User: The target is the H3 lysine-79 specific histone-lysine N-methyltransferase of Phytophthora infestans.

Target sequence: MLVRCYPDVFLDVGAGVGNVLAQVALTTKVRTCIGIEVRRDLVSLGRRCMQQLRKQYPRLSKVLLKQVDVRDVSMSRHSPICEATIVFANIFLFEEDAKLIVSRELSAMPEARVIVLTSLFCTRHRSSCSEPYCKSWKLDHQLEVQCSWKATPHPIYIYRKKL

Starting minibinder: MKKISKEDLKEVKEDFIKLYKKYTDNEKEIKEFIKILEKSDDILDIFFYLPGGKFLDYKPLIKFLKKAFKIK

Co-folded model of the target and the binder:
Amino acid sequence: MLVRCYPDVFLDVGAGVGNVLAQVALTTKVRTCIGIEVRRDLVSLGRRCMQQLRKQYPRLSKVLLKQVDVRDVSMSRHSPICEATIVFANIFLFEEDAKLIVSRELSAMPEARVIVLTSLFCTRHRSSCSEPYCKSWKLDHQLEVQCSWKATPHPIYIYRKKL
Amino acid sequence: MKKISKEDLKEVKEDFIKLYKKYTDNEKEIKEFIKILEKSDDILDIFFYLPGGKFLDYKPLIKFLKKAFKIK
């Protein structure tokens, strides 16, 4: 009897032209890479480039890059976005209302087991915090990465779902 | 597998430069990006080394994600 591992679905919130999606699709056994980006010109260029690259790199057919504003679409309820099991969201530069929407929607993702953020879910993490993301998600650890807007490394926060 | 034509590659490079300048005003980053494009003969290299405005070094993230896909 063969035991089959079902591949993950990767979501990139703020995907730009889809460079992280492409790297994940080519270097992992992901079922689908979904990217959402509000800027139409970035989505258009990213789609065009990946379409041209698919002949050399067939695994890029797993990438879906969509023009989406997180204010207009419920990520936790909208297929195929809601199928994401592993999420990256580069929200550091998002407006505060968008950050809140993303935090609440990601914490409610029905299939997600790992969420990776460039800002904390909750800046006042206390035992009395009642926000759903504080109840359901644990900050597991963080990575430090170089960035272009400051000399010091930027933290990437790794959240895992509580049992 | 057919490689992208030199004419199509040139057009893609010009589009990347235009969009990159629209979303970043850091002249040092723009010059470095253009140098990368001048040396590239494959669109995928551009994607893997895209400094894209507010750039993060994604290599540690990709390493972590590869591990995360194995943990279920």
């Amino acid at each position: 009897m063969l035991v089959r591992c079902y591949p993950d679905v990767f979501l990139d919130v703020g995907a730009g032209v889809g460079n992280v999606l492409a790297q994940v699709a080519l270097t992992t056994k992901v079922r689908t890479c979904i990217g959402i980006e509000v800027r139409r010109d970035l989505v258009s260029l990213g789609r065009r480039c990946m379409q041209q690259l698919r002949k050399q790199y067939p695994r890029l057919s797993k990438v879906l890059l969509k023009q989406v504003d997180v204010r207009d679409v419920s990520m936790s309820r909208h297929s195929p976005i809601c199928e994401a099991t592993i999420v990256f969201a580069n929200i550091f530069l998002f407006e505060e209302d968008a950050k809140l929407i993303v935090s609440r929607e990601l914490s409610a993702m029905p299939e997600a087991r790992v969420i990776v953020l460039t800002s904390l879910f909750c800046t006042r993490h206390r035992s009395s915090c009642s926000e759903p993301y504080c109840k359901s998600w644990k900050l597991d650890h963080q990575l430090e990465v170089q960035c272009s807007w400051k000399a010091t490394p930027h933290p990437i926060y790794i959240y895992r779902k509580k049992l | 597998m057919k490689k992208i034509s030199k004419e199509d590659l040139k057009e893609v490079k010009e589009d990347f430069i235009k969009l990159y300048k629209k979303y970043t005003d850091n002249e040092k980053e723009i010059k470095e990006f253009i140098k990368i494009l001048e040396k590239s003969d494959d669109i995928l290299d551009i994607f893997f080394y895209l400094p894209g405005g507010k750039f993060l070094d994604y290599k540690p993230l990709i390493k972590f994600l590869k591990k995360a896909f194995k943990i279920k």

Advisor: All structures and binding effects here are computed estimates, with no experimental test behind them.

User: With the starting binder as the reference, tell me if Leu50Asp/Ile62Lys/Lys72Pro compromises predicted binding. Leu50 contacts target Asn19, Ile62 contacts target Gln23, and Lys72 forms a salt bridge with target Asp8.

Advisor: No, predicted binding is intact, and the reference stays. Asp50 and Pro72 only graze the target, and Lys62 makes no lasting contact, so the original interactions seem dispensable.

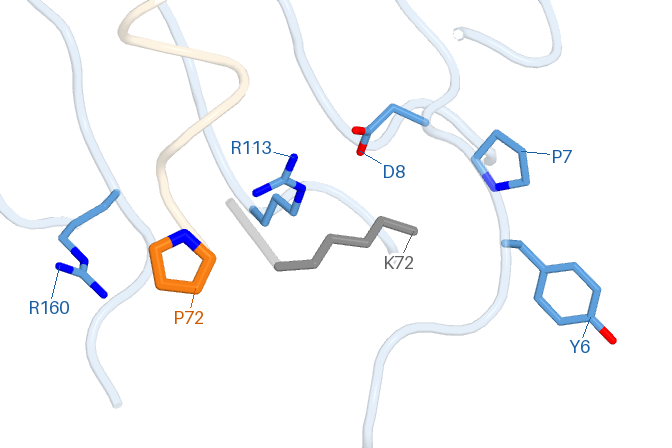
Lys72Pro near target Asp8, Arg113 and Arg160, with the old side chain gray, the new one orange and target residues blue. Throughout, dashed lines are the polar contacts of just the one model drawn; the text follows the consensus of the predictions, so the two can differ.

User: True or false: Ile4Leu/Phe47Met/Phe69Trp is predicted to favor binding. Ile4 grazes target Gln52, Phe47 contacts target Ala22, Cys49 and Met50, and Phe69 nestles among target Phe10, Val24 and Ile86.

Advisor: False; predicted binding is unaffected. Leu4 meets target Gln52, and Met47 keeps target Cys49 while adding Val17. Trp69 moves over to target Val114 and Arg160. New contacts may offset lost ones.

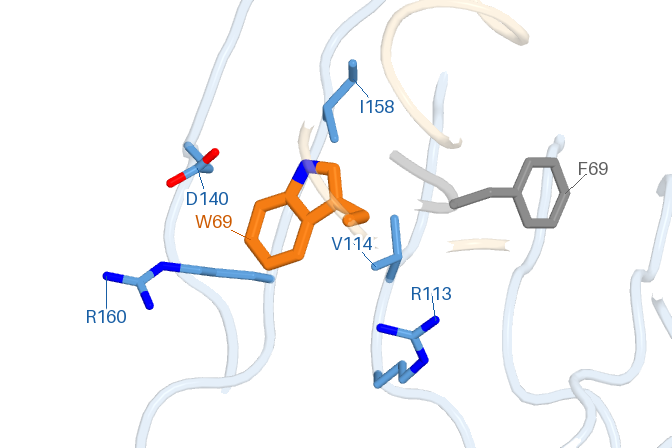
Phe69Trp near target Arg113, Val114 and Arg160, with the old binder overlaid on the new pose.

User: Say we engineer Lys2Gln/Lys3His/Leu44His. Both lysines brush target Gln56, while Leu44 rests against target Leu26 and Tyr57. Gain, loss, or no real change?

Advisor: A predicted loss, with no reliable bound arrangement. The lysines contribute little contact, so I suspect polar histidine suits that hydrophobic patch poorly.

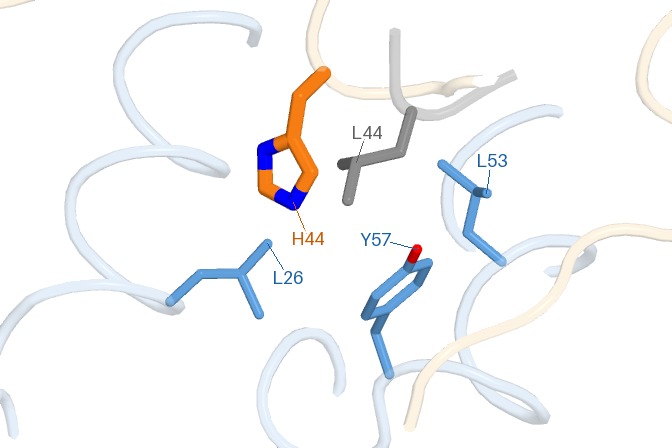
Leu44His beside target Leu26, Leu53 and Tyr57, overlaid on the earlier pose.

User: Compare Phe16Val/Leu65Ser/Ile71Glu with the reference: which is predicted to bind more tightly? Phe16 covers target Val17, Leu45 and Cys49, Leu65 touches target Phe10, and Ile71's backbone hydrogen-bonds to target Arg113.

Advisor: The reference, by far, in the prediction. The mutant has no dependable pose. Shrinking two hydrophobic side chains in different helices may loosen both ends of the interface.

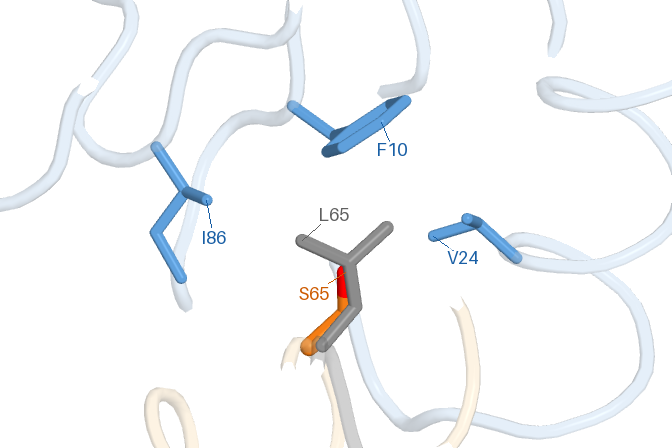
Leu65Ser with target Phe10, Val24 and Ile86.

User: Consider Phe16Leu/Lys54Gln/Leu65Thr. Phe16 and Leu65 have those same partners, and Lys54 lies against target Leu93 and Trp149. Does it raise, lower, or preserve predicted binding?

Advisor: It lowers predicted binding, though less severely, and the pose is again uncertain. Leucine and threonine may preserve more nonpolar surface than valine and serine, but the third mutation differs too.

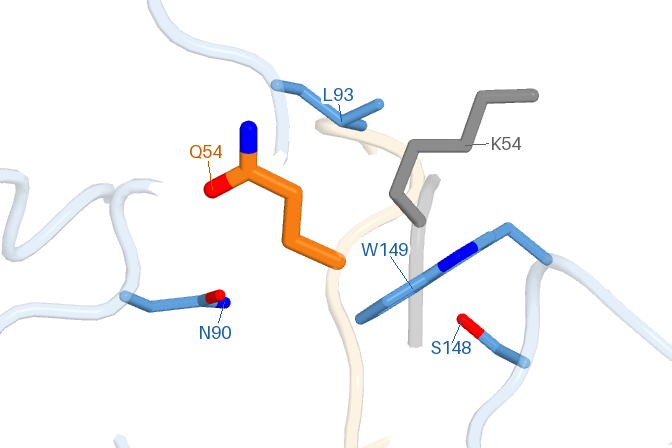
Lys54Gln near target Leu93, Ser148 and Trp149.

User: Tell me if Asp15Glu/Tyr58Phe/Phe69Ile compromises modeled binding. Asp15 pairs with target Arg48, Tyr58 contacts target Val20 and Phe88, and Phe69 sits by target Phe10 and Val24.

Advisor: No, modeled binding holds steady. Glu15 keeps the salt bridge and Phe58 keeps both partners, suggesting the tyrosine hydroxyl is unnecessary. The smaller Ile69 retains target Asp8, Thr28 and Val30, apparently enough.

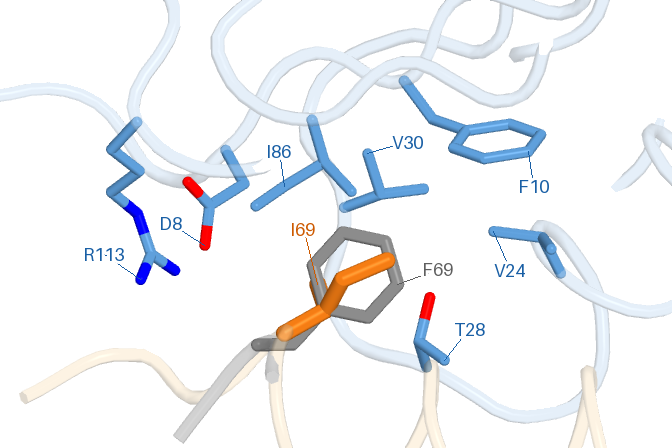
Phe69Ile among target Asp8, Phe10, Thr28 and Val30.

User: True or false: Leu50Phe/Lys66Gln/Ala68Leu is expected to favor binding. Leu50 touches target Asn19, Lys66 touches target Thr27, and Ala68's backbone hydrogen-bonds to target Arg113.

Advisor: True, as predicted, and this mutant becomes the reference. In the binder's last helix, Leu68 reaches target Ile86 and Val114, and Gln66 hydrogen-bonds to target Thr27. Phe50 only skims target Val17. Covering the hydrophobic strand residues plausibly helps, though no mutation is isolated.

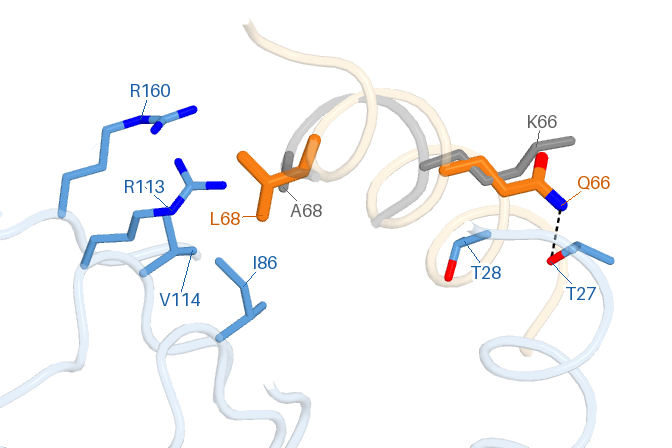
Ala68Leu and Lys66Gln with target Thr27, Ile86 and Val114.

User: Say we introduce Met1Arg/Pro51Ala/Leu68Phe. Met1 contacts target Gln56, Pro51 has no regular partner, and Leu68 covers target Ile86 and Val114. Gain, loss, or no real change?

Advisor: A predicted loss. Arg1 disengages, Ala51 brushes target Asn19, and Phe68 leaves the hydrophobic pair, merely grazing target Arg160. The rigid ring may fit less well than leucine.

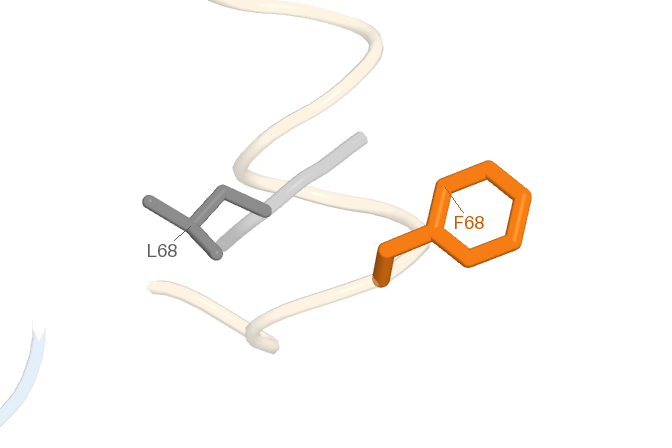
Leu68Phe, with the old binder overlaid on the new pose and no target residue near enough to draw.

User: Which is predicted to bind more tightly, Leu19Phe/Leu65Ser/Leu68Phe or the reference? Leu19 contacts target Asp41, Leu42 and Leu45, Leu65 meets target Phe10, and Leu68 meets target Ile86 and Val114.

Advisor: The reference is predicted to, by a wide margin. The mutant cannot be placed reliably. Ser65 and Phe68 both appear in earlier weakened mutants, so Phe19's share is unclear.

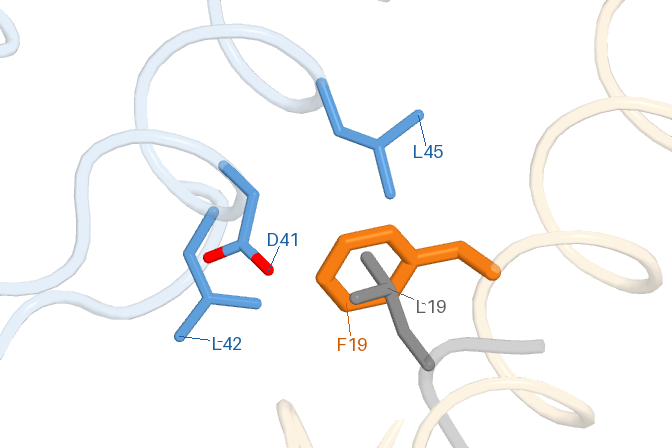
Leu19Phe facing target Asp41, Leu42 and Leu45.

User: Consider Ile4Thr/Gln66Ser/Lys72Ile. Ile4 touches target Gln52, Gln66 hydrogen-bonds to target Thr27, and Lys72 now lies by target Cys5 and Arg113. Is computed binding raised, lowered, or preserved?

Advisor: Preserved, in the model. Thr4 loses contact and Ser66 loses the hydrogen bond, while Ile72 rests against target Arg4 and Arg113. Removing a positive charge near arginine may compensate, or those contacts may matter little.

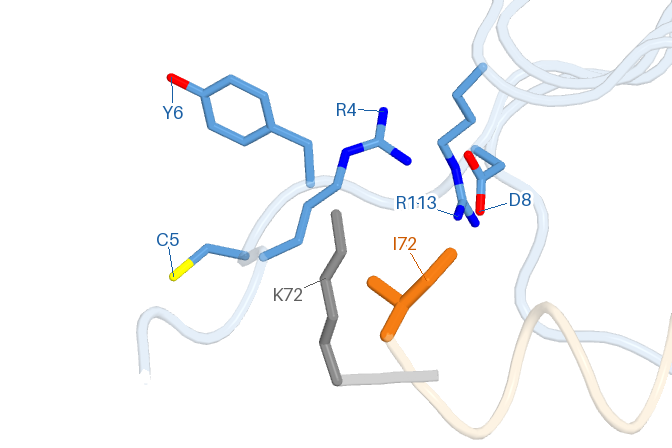
Lys72Ile near target Arg4, Cys5 and Arg113.

User: Tell me if Asp8Ala/Val12Arg/Tyr23Met compromises predicted binding. In the first helix, Asp8 grazes target Gln52, Val12 touches target Cys49, and Tyr23 contacts target Arg39 and Leu42 and hydrogen-bonds to target Asp41.

Advisor: Yes, predicted binding suffers. Ala8 changes little. Arg12 hydrogen-bonds to target Gln52 but sits near the like-charged target Arg48, and Met23 only brushes target Arg39. Repulsion and the lost tyrosine contacts could both contribute.

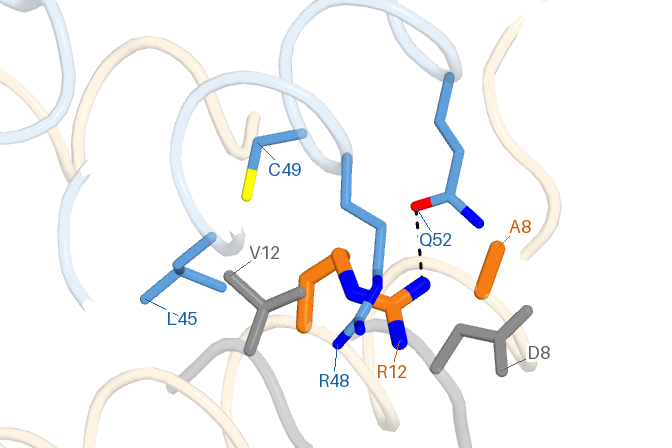
Val12Arg and Asp8Ala with target Arg48, Cys49 and Gln52.

User: True or false: Ile43Leu/Lys70Gly/Lys72Ile is expected to favor binding. Ile43 contacts target Cys49, Gln52 and Leu53, Lys70 has no steady partner, and Lys72 is near target Arg113.

Advisor: True, by prediction, making this the new reference. Leu43 keeps target Leu53, while Gly70 and Ile72 form backbone hydrogen bonds with target Lys29 and Thr27, respectively. The earlier Ile72 mutant shows no gain, so glycine's flexibility may be what lets the tail settle here.

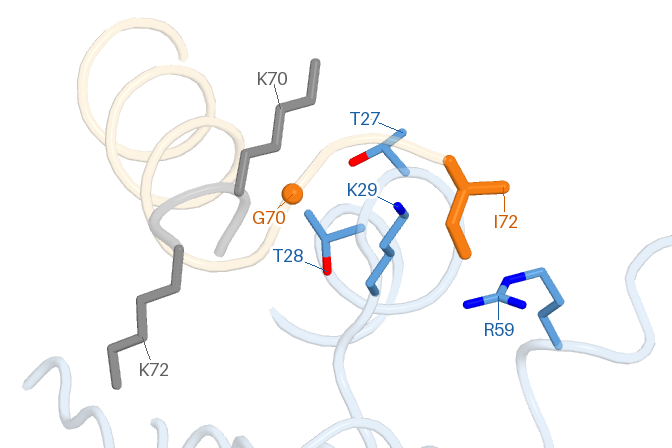
Lys72Ile and Lys70Gly by target Thr27, Lys29 and Arg59, with the old binder overlaid on the new pose.

User: Say we make Leu19Pro/Leu43Ala/Leu56Arg. Leu19 contacts target Leu42 and Leu45, Leu43 touches target Leu53, and the loop residue Leu56 meets target Val145, Trp149 and His154. Gain, loss, or no real change?

Advisor: A large predicted loss. Pro19 loses contact and probably distorts the first helix. Ala43 still touches target Leu53, but Arg56 abandons its largely nonpolar site for target Gln146 and Ser148, which likely adds to the cost.

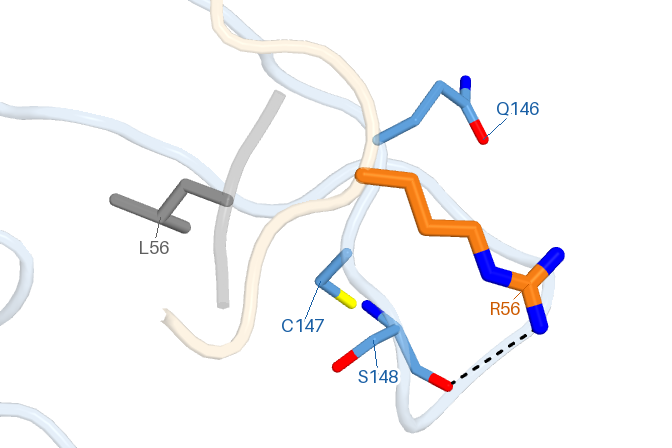
Leu56Arg beside target Gln146, Cys147 and Ser148, with the old binder overlaid on the new pose.

User: Compare Phe47Leu/Phe48Ile/Leu56Phe with the reference: which is predicted to bind more tightly? Phe47 spans target Val17, Ala22, Met50 and their neighbors, Phe48 contacts target Ala22 and Gln23, and Leu56 meets target Val145, Trp149 and His154.

Advisor: The mutant is predicted to, and becomes the reference. Phe56 keeps those partners and adds target Thr118 and Ile156. Leu47 retains target Val17 and Met50, and Ile48 retains target Gln23. A better-filled site at 56 may explain it, or smaller side chains may seat the third helix better.

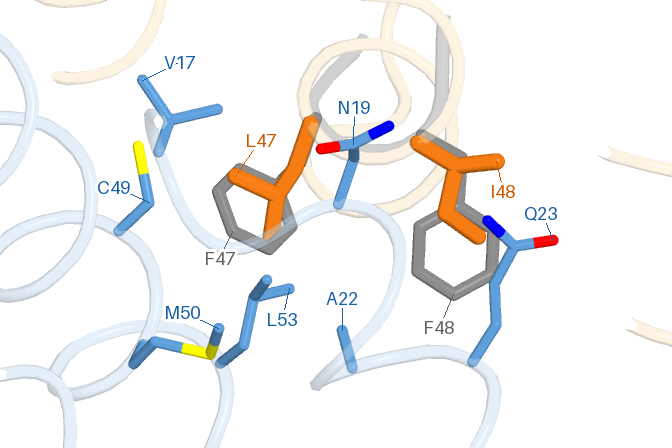
Phe47Leu and Phe48Ile with target Val17, Gln23 and Met50.

User: Consider Val12Ile/Gly70Glu/Ile72Phe. Val12 skims target Arg48 and Cys49, while Gly70 and Ile72 hydrogen-bond to the target backbone at Lys29 and Thr27. Does it raise, lower, or preserve modeled binding?

Advisor: It preserves predicted binding. Ile12 stays peripheral, Glu70 detaches, and Phe72 shifts to target Arg113. Both backbone bonds disappear, so they seem inessential here, which weakens my explanation for the tail's benefit.

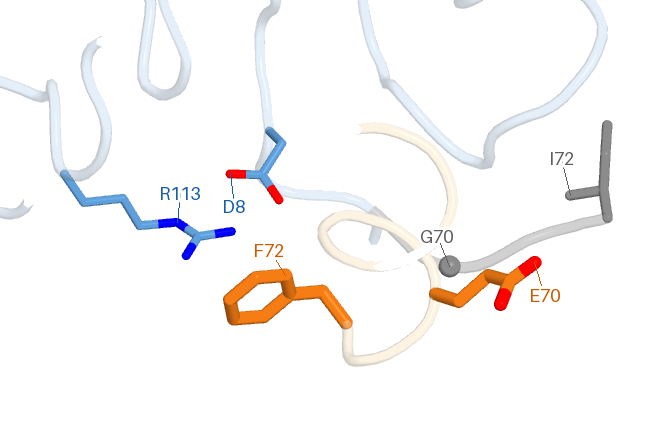
Ile72Phe and Gly70Glu near target Asp8 and Arg113, with the old binder overlaid on the new pose.

User: Tell me if Phe56Ser/Gln66Asn/Gly70Glu compromises computed binding. Phe56 fills the site by target Trp149, Gln66 hydrogen-bonds to target Thr27, and Gly70 to target Lys29.

Advisor: Yes, severely in the prediction, and the pose shifts. Ser56 makes just a backbone bond to target Gln146, while Asn66 and Glu70 lose contact. Other mutants tolerate Glu70 or a shortened residue 66, so removing the ring is the likeliest cause.

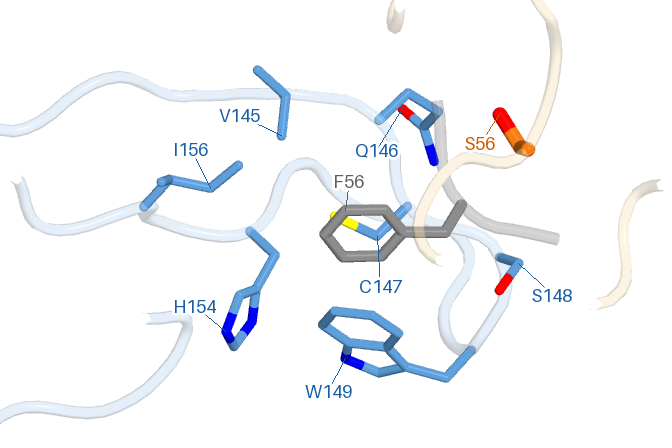
Phe56Ser among target Val145, Gln146, Trp149 and His154.

User: True or false: Leu43Phe/Ile48Ser/Gly52Asp is expected to favor binding. Leu43 contacts target Cys49 and Leu53, Ile48 contacts target Gln23, and Gly52 brushes target Arg39.

Advisor: False; it is predicted to disfavor binding strongly. Phe43 keeps both partners, Ser48 scarcely reaches target Gln23, and Asp52 finds no partner. Binder Tyr23 also loses its hydrogen bond to target Asp41. The first helix may be disturbed, but the contacts don't single out a cause.

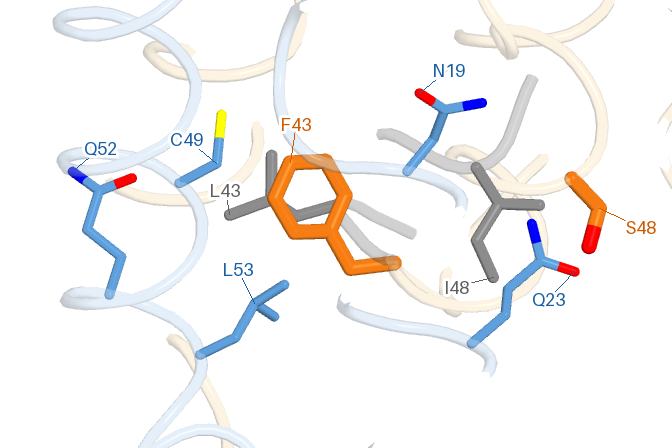
Leu43Phe and Ile48Ser with target Gln23, Cys49 and Leu53.

User: Say we engineer Leu65Phe/Gln66Arg/Leu68Phe. Leu65 contacts target Phe10 and Val24, Gln66 hydrogen-bonds to target Thr27, and Leu68 covers target Ile86 and Val114. Gain, loss, or no real change?

Advisor: A predicted loss. Both rings find extra partners, including target Phe88 and Leu2, but Arg66 touches target Thr27 without hydrogen-bonding. Binder Leu61 and Phe64 also lose contacts, suggesting the added bulk unseats the helix.

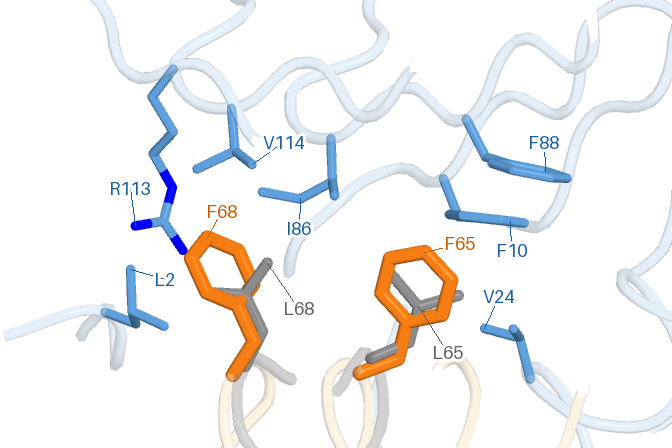
Leu65Phe and Leu68Phe with target Phe10, Ile86, Phe88 and Val114.

User: Which is predicted to bind more tightly, Lys3Met/Phe56Met/Leu68Ile or the reference? Lys3 has no steady contact, Phe56 sits by target Val145 and Trp149, and Leu68 covers target Ile86 and Val114.

Advisor: Neither; they look equivalent in the prediction, so the reference stays. Met3 reaches target Lys55 and Gln56, while Met56 and Ile68 keep the partners you name. Position 56 seems to need hydrophobic bulk more than aromaticity.

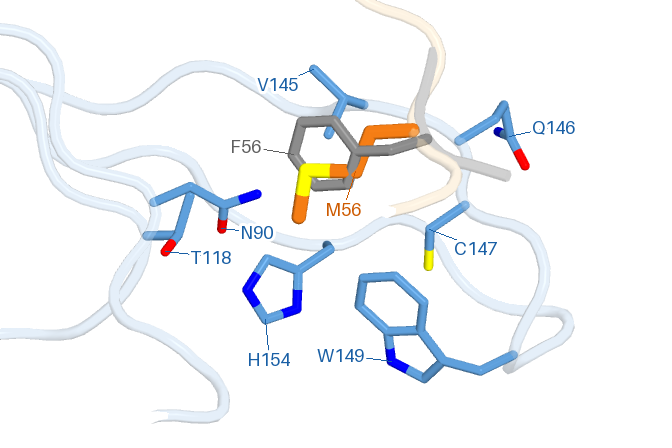
Phe56Met near target Val145, Trp149 and His154.

User: Which design is best overall, and what does this target want?

Advisor: The best carries Ile43Leu/Phe47Leu/Phe48Ile/Leu50Phe/Leu56Phe/Lys66Gln/Ala68Leu/Lys70Gly/Lys72Ile and is predicted to bind far better than the starting binder.

Final sequence: MKKISKEDLKEVKEDFIKLYKKYTDNEKEIKEFIKILEKSDDLLDILIYFPGGKFFDYKPLIKFLQKLFGII

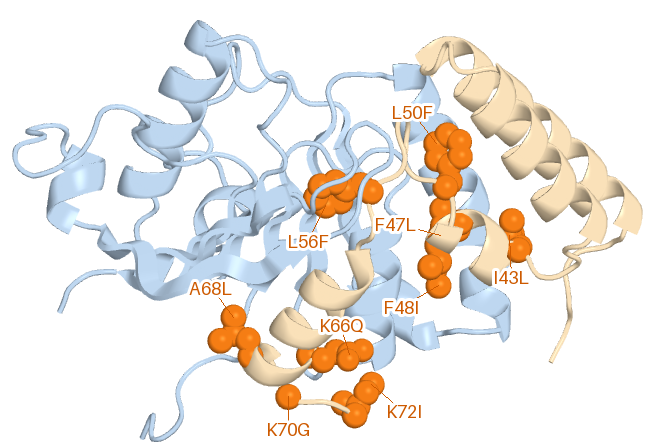
The whole final complex, with the target pale blue, the binder pale orange and side chains differing from the start as orange spheres.

The predictions favor a broad hydrophobic interface, though grouped mutations leave individual roles inferred. Binder Phe16, Leu19 and Tyr23 cover the target helix bearing Leu42 and Leu45, with binder Tyr23 hydrogen-bonding to target Asp41 and an acid at binder position 15 pairing with target Arg48. Aliphatic residues at binder positions 43, 44, 47 and 48 suit the surface around target Val17, Gln23, Leu26 and Leu53.

Binder position 56 favors phenylalanine or methionine against target Val145 and Trp149. In the binder's last helix, the predictions favor an aromatic ring at 58 against target Val20 and Phe88, leucine at 65 against target Phe10, and leucine or isoleucine at 68 against target Ile86 and Val114. Position 69 accepts several hydrophobic residues, and the tail is forgiving.

In the binder, the predictions argue against polar residues at 44, 48, 56 and 65, smaller residues at 16, proline at 19, phenylalanine at 65 or 68, and a positive charge facing target Arg48.